We start with a nanobody (VHH) modelled against a helix-turn-helix protein from Idiomarina, or possibly one domain of it.

The target sequence is: MEDITLLKKGQLAEIFNTSVSSIERMMRDYNRLYKGGYESDAKRCCPSPVYFSGGGTVRFSVQDISSFLNHLDDIEVL

The starting design is: QVQLVESGGGLVQAGGSLRLSCAASGYTSSVKTYGWFRQAPGKEREGVAAMHTTVPVKLYADSVKGRFTISRDKGKNTVYLQMDSLKPEDTATYYCAAGSSLGSESSFTQWGQGTQVTVSS

Folding the sequences together gives this model.
């Protein structure tokens, strides 16, 4: 069983075949929407970030990555 | 280009197991992701499992979590789908695919011809 629970920004960029800068833009959009009370919309922008050490360290769980992809691909009805 | 050939499909009783294999050949060094998809008659093709070749991440459809396991043999360029606790609703043609990202089905640009799995009650 692969129980890799937390990925770094760079690993997320690799699995989406994109840049770390793109991941960081997705995170900023997530944070803005989440703080504004638009949790569902935030989850469509980025896998939910998990912050450690007062916000200096961020990670992404496989579960949150899967949830993000389900909002994009499995419900991408149009 | 990468060529993908699936094998291991067949008829199996509900509760049984099968292991599907996907042999990759050609320019396999360009492949970043592998996935298994399935399509039942009259239904849309759906993702079943996917993995990245260098990041230790595996993704599964909710309907198969805990029952199916995707894996890859380092060095043989072969991807597997171990299917346990099979149900009649798992009956479908199963496709192996290779791609560049885990972000969407459209990122999987190379596809096998499929192998049939039939699960009887």
């Amino acid at each position: 069983m692969e129980d890799i629970t937390l990925l770094k920004k760079g690993q997320l960029a690799e699995i989406f075949n994109t840049s770390v800068s793109s991941i960081e833009r997705m995170m900023r959009d997530y944070n803005r929407l989440y703080k504004g009370g638009y949790e569902s919309d935030a989850k469509r922008c980025c896998p939910s970030p998990v912050y450690f050490s007062g916000g200096g360290t961020v990670r992404f769980s496989v579960q949150d990555i899967s949830s993000f992809l389900n909002h994009l691909d499995d419900i991408e009805v149009l | 280009q990468v060529q993908l050939v699936e094998s291991g499909g067949g008829l199996v009783q509900a509760g049984g197991s099968l292991r599907l294999s996907c042999a990759a050949s050609g320019y396999t060094s360009s492949v970043k992701t592998y996935g298994w998809f399935r399509q039942a008659p009259g239904k849309e093709r759906e993702g079943v499992a996917a993995m990245h070749t260098t990041v230790p991440v595996k993704l599964y459809a909710d309907s198969v979590k805990g029952r199916f396991t995707i894996s890859r043999d380092k060095g043989k360029n072969t991807v597997y789908l171990q299917m346990d606790s099979l149900k009649p609703e798992d009956t479908a043609t199963y496709y192996c695919a290779a791609g560049s990202s885990l972000g969407s089905e459209s990122s999987f640009t190379q596809w096998g011809q499929g192998t049939q799995v039939t699960v009887s009650s």

Residues are numbered sequentially along each chain, without an antibody numbering scheme. The nanobody sits on the target's helix around I15. From the binder's CDR2, H52 lies against target E14 and I15, V55 against L7, Q11, E14 and I15, and V57 against I15. From CDR3, L102 rests on I15 and shares a backbone hydrogen bond with it. All structures and binding effects here are computed predictions, not measurements. Each variant is built on, and compared with, the best design so far, which we call the working design.

We begin with L59->F in CDR2, where the leucine grazes target V62, I65, S66 and L69. The variant is a poorer predicted binder, with no reliable pose. Those neighbours are mostly hydrophobic, but a rigid aromatic ring may be too bulky to fit beside them.

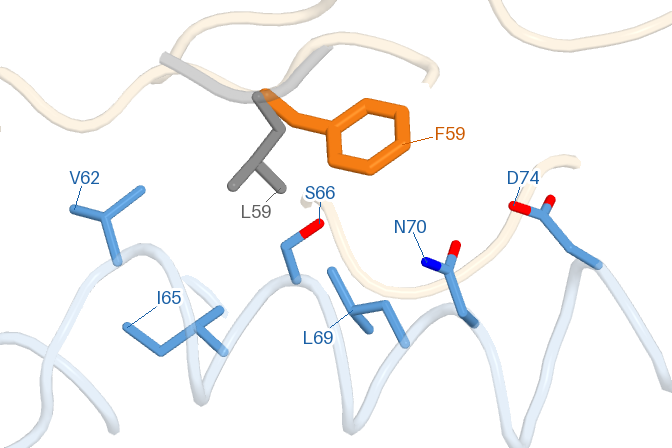
L59->F, overlaid on the earlier pose near target V62, I65, S66 and L69, with the old side chain gray, the new one orange and target residues blue. In every panel, a dashed line is a polar contact in that particular model; a bond that most other predictions lack is treated as absent in the text.

Next is T54->E, at a CDR2 threonine in light contact with target E14. Predicted binding is weaker, and the nanobody cannot be placed with confidence. Repulsion between the two glutamates is a plausible cause.

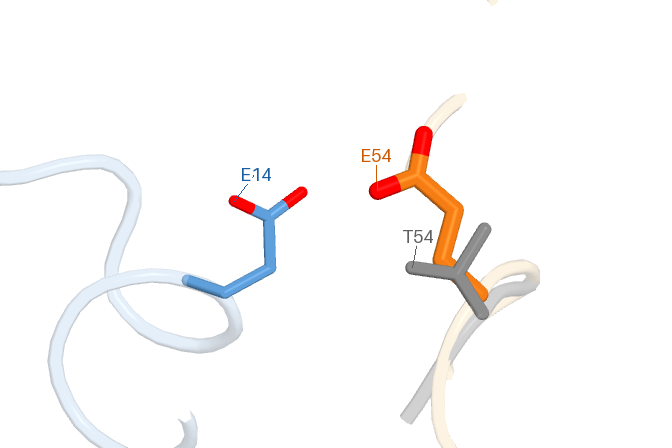
T54->E, overlaid on the earlier pose beside target E14.

Now take L59->F/S104->G. L59 skims the patch from target V62 to L69, while S104, in CDR3, has no lasting contact. This pair gives a poorer predicted binder, again without a dependable pose. Since the phenylalanine did the same alone, we learn little about the glycine.

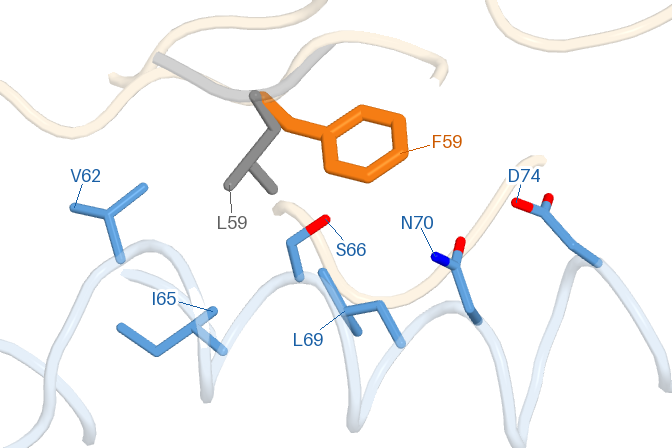
L59->F, overlaid on the earlier pose near target V62, I65, S66 and L69.

In CDR3 we try S100->N/G103->Y. S100 brushes target N17, and G103 lies lightly against I15, F16 and L69. Predicted binding is stronger, and this becomes the working design. The pose shifts, and Y103 settles against target F16, F68 and L72, while N100 still only brushes N17. An aromatic ring covering a hydrophobic patch that glycine could not fill is the likely explanation, though the two mutations are not tested separately.

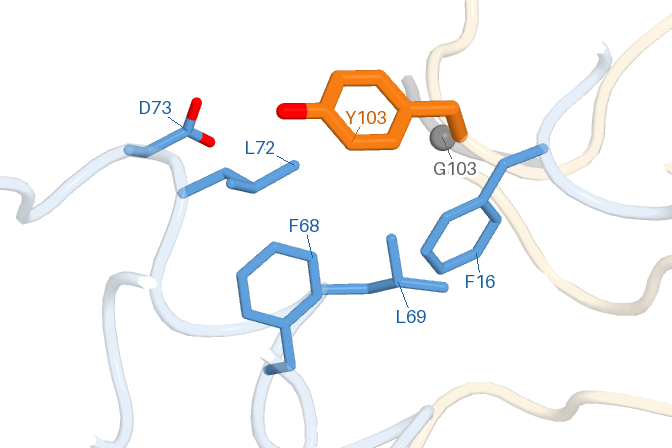
G103->Y among target F16, F68, L69 and L72.

Then comes S104->G alone, removing a side chain with no regular partner on the target. The result is a better predicted binder, so we keep it. G104 makes slight contact with target L69 and L72, while binder V55 loses its contact with L7. Glycine's small size and flexibility may help the loop lie close to the target beside Y103. In hindsight, this points to L59->F as the problem in the earlier pair, although the loop has changed since.

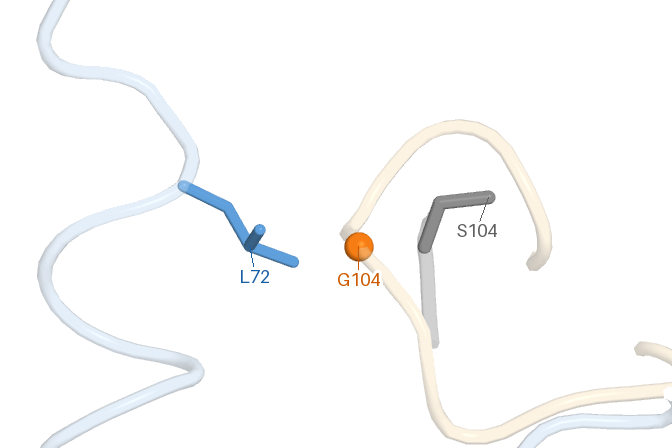
S104->G beside target L72.

Back in CDR2, V55->R replaces a valine nestled against target Q11, E14 and I15. Predicted binding comes out weaker. The arginine stays against E14 and I15 and forms a salt bridge with E14, but the Q11 contact goes, the pose moves, and binder L59 now presses on target S66. An exposed salt bridge apparently does not make up for the fit of a compact hydrophobic side chain.

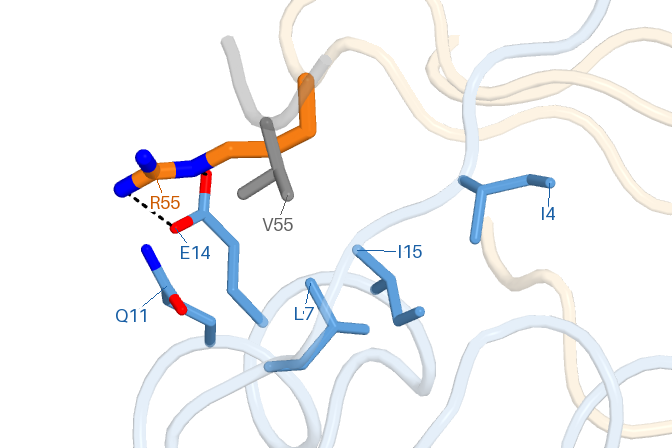
V55->R with target L7, Q11, E14 and I15.

With E105->V, we change a CDR3 glutamate that has no persistent contact with the target. This variant is a better predicted binder and becomes the working design. The valine has no persistent contact either, so the contacts do not explain the gain. An effect on loop shape or overall charge is possible.

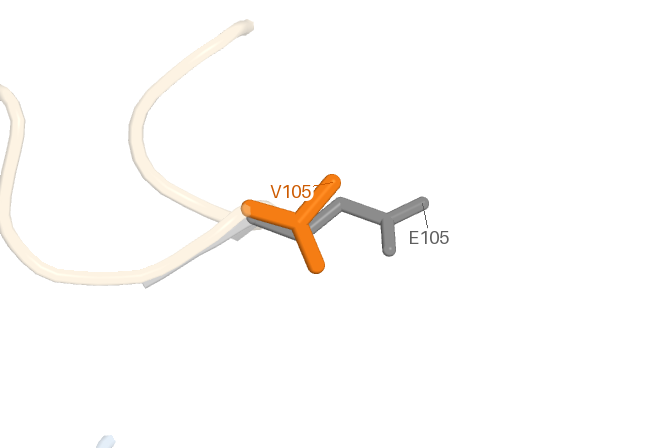
E105->V, with no target residue close enough to be drawn.

We turn to P56->D. In the working design, this CDR2 proline lies against target M1 and I4, and its backbone hydrogen-bonds to that of I4. The mutation makes a poorer predicted binder. The aspartate holds no stable contact and the pose shifts. Binder T54 also loses a hydrogen bond to target E14, V55 leaves Q11, and K58 leaves D3. Proline probably both shapes the loop and offers a nonpolar surface to the target's N-terminal stretch.

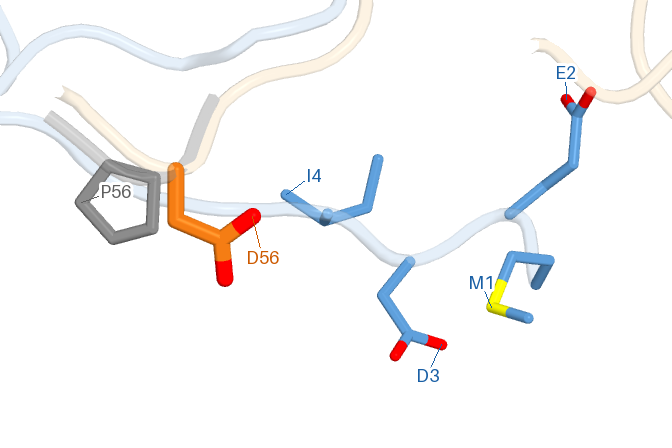
P56->D near target M1, E2, D3 and I4.

L102->E changes the CDR3 leucine that rests on target I15 and is hydrogen-bonded to it, backbone to backbone. Predicted binding is far weaker, and no trustworthy pose emerges. Glutamate could in principle make the same backbone bond, so the likelier trouble is a charge where a hydrophobic side chain covered the isoleucine.

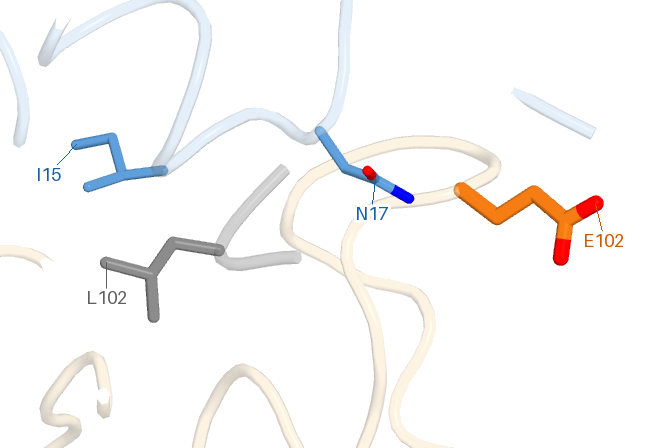
L102->E, overlaid on the earlier pose near target I15 and N17.

Consider S101->G/G104->R. S101 hydrogen-bonds to the backbone of target F16, and G104 just reaches L69 and L72. We get a much poorer predicted binder, whose placement is uncertain. One mutation removes a hydroxyl able to make that bond, and the other puts a long, charged side chain where glycine had been favored over serine. Either or both could be responsible.

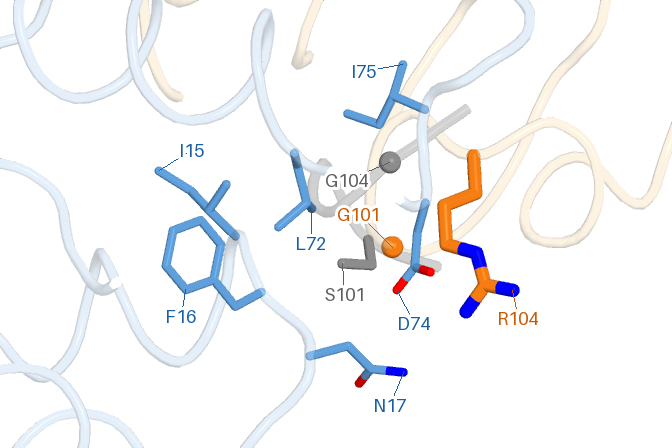
S101->G/G104->R with target I15, F16, N17 and L72.

Over in CDR1, K32->R alters a lysine that grazes target N17. Predicted binding is essentially unchanged, and the working design stays as it is. The arginine has no steady partner, while binder L59 comes to rest on target I65. Swapping one positive residue for another at the rim seems to matter little.

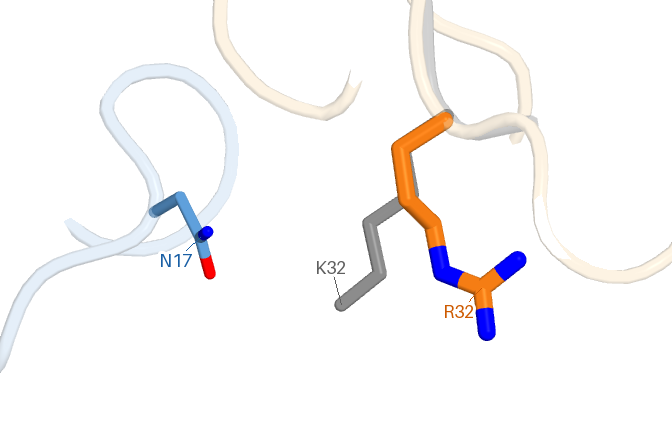
K32->R near target N17.

P56->Q returns us to the proline that meets target M1 and I4 and bonds to the I4 backbone. This variant is a poorer predicted binder. The glutamine only brushes target T5, and the pose moves. Binder V55, V57 and L59 pick up contacts with target L7, V62 and S66, respectively, but the same links to E14, Q11 and D3 are lost as with aspartate. Because a neutral residue also does this, losing proline is a better explanation than gaining a negative charge.

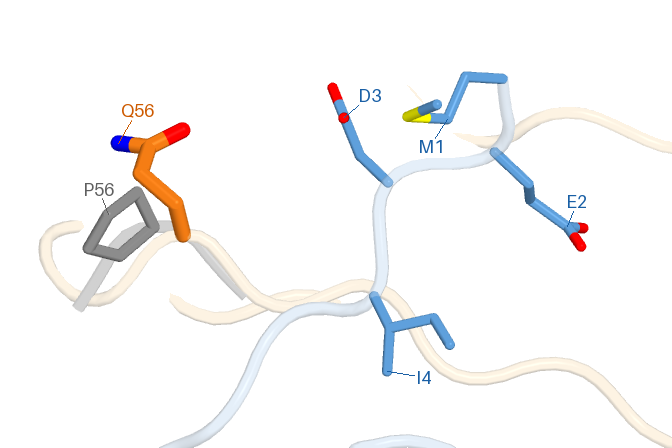
P56->Q near target M1, E2, D3 and I4.

T54->S trims a methyl group from the threonine that now hydrogen-bonds to target E14. Predicted binding stays about level, so we retain threonine. The serine makes only a light contact with E14, which suggests that the hydrogen bond is dispensable. Either small neutral residue appears to suit a position where glutamate did not.

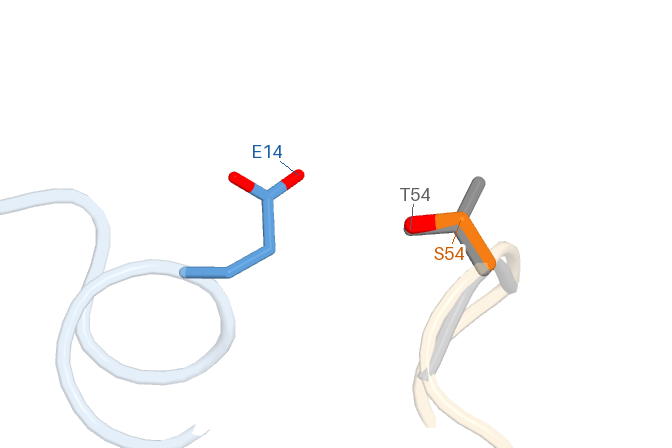
T54->S beside target E14.

T28->I concerns a CDR1 threonine with no consistent target contact. The variant is neither a better nor a poorer predicted binder, and it is not carried forward. Isoleucine finds no partner either, so its extra hydrophobic surface presumably has nothing to cover.

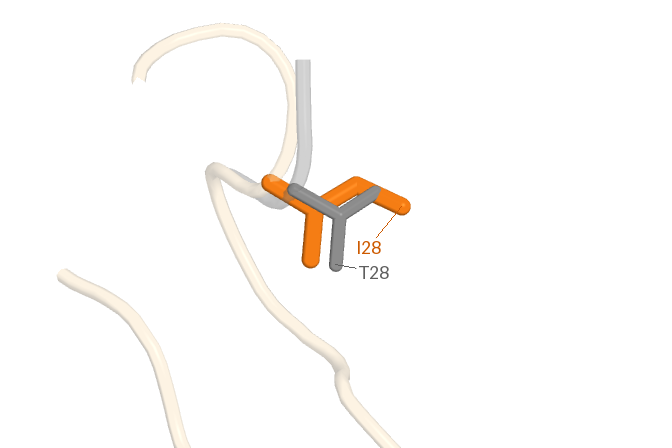
T28->I, with no target residue close enough to be drawn.

With L102->R, we revisit the leucine that covers target I15 and pairs with its backbone. Predicted binding is much weaker, leaving no credible pose. Both charges have now fared badly here, which suggests that the position needs a nonpolar side chain.

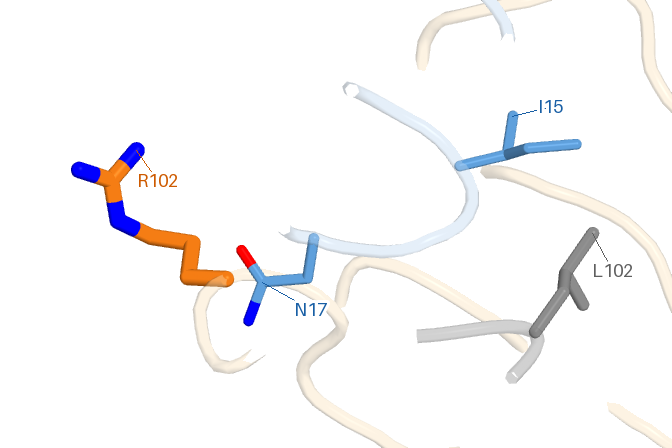
L102->R, overlaid on the earlier pose near target I15 and N17.

L102->R/Y103->E replaces both the leucine on target I15 and the tyrosine against F16, F68 and L72. This is a far poorer predicted binder, with no well-defined pose. The arginine alone has that effect, so we cannot tell what the glutamate adds, although a charge would be expected to suit that hydrophobic patch poorly.

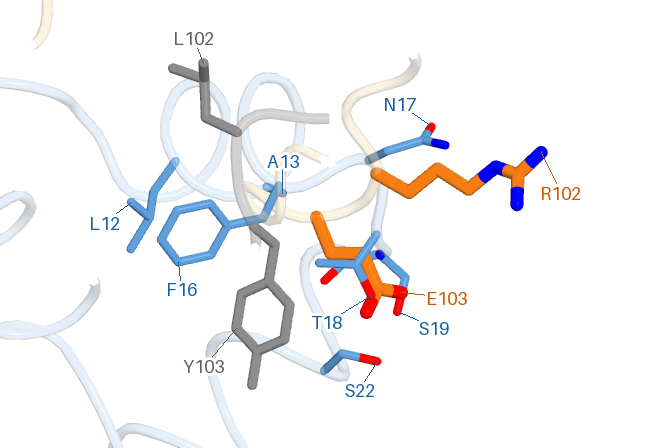
L102->R/Y103->E, overlaid on the earlier pose near target F16, N17 and T18.

The best design overall carries S100->N/G103->Y/S104->G/E105->V, all in CDR3. It is a far better predicted binder than the starting design, and its interface is modelled with confidence.

Its sequence is: QVQLVESGGGLVQAGGSLRLSCAASGYTSSVKTYGWFRQAPGKEREGVAAMHTTVPVKLYADSVKGRFTISRDKGKNTVYLQMDSLKPEDTATYYCAAGNSLYGVSSFTQWGQGTQVTVSS

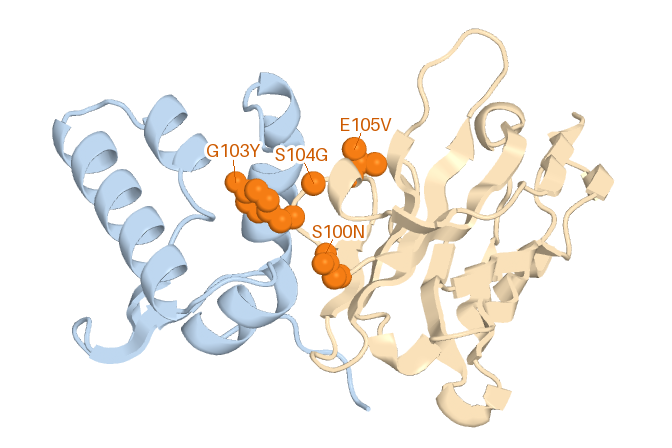
The whole final complex, with the target pale blue, the binder pale orange and the side chains that differ from the start as orange spheres.

So what does this target want? The predictions favor nonpolar cover for its I15 and for the patch formed by F16, F68 and L72. In the binder's CDR3, that means leucine at 102, with its backbone bonded to I15, and an aromatic ring at 103, though tyrosine's benefit is seen only together with N100. Alongside them, S101 bonds to the target's F16 backbone, glycine is preferred at 104, and valine does better than glutamate at 105 for reasons that remain unclear.

In CDR2, the predictions favor a compact hydrophobic residue at 55, proline at 56 against target M1 and I4, and a small neutral residue at 54. Binder H52 and V57 add cover on I15, and K58 forms a salt bridge with target D3, but none of these is varied. The CDR1 changes at 28 and 32 make little difference. What the predictions advise against is either charge at 102, arginine at 55, glutamate at 54, phenylalanine at 59, a polar replacement for P56, and giving up S101 together with putting arginine at 104.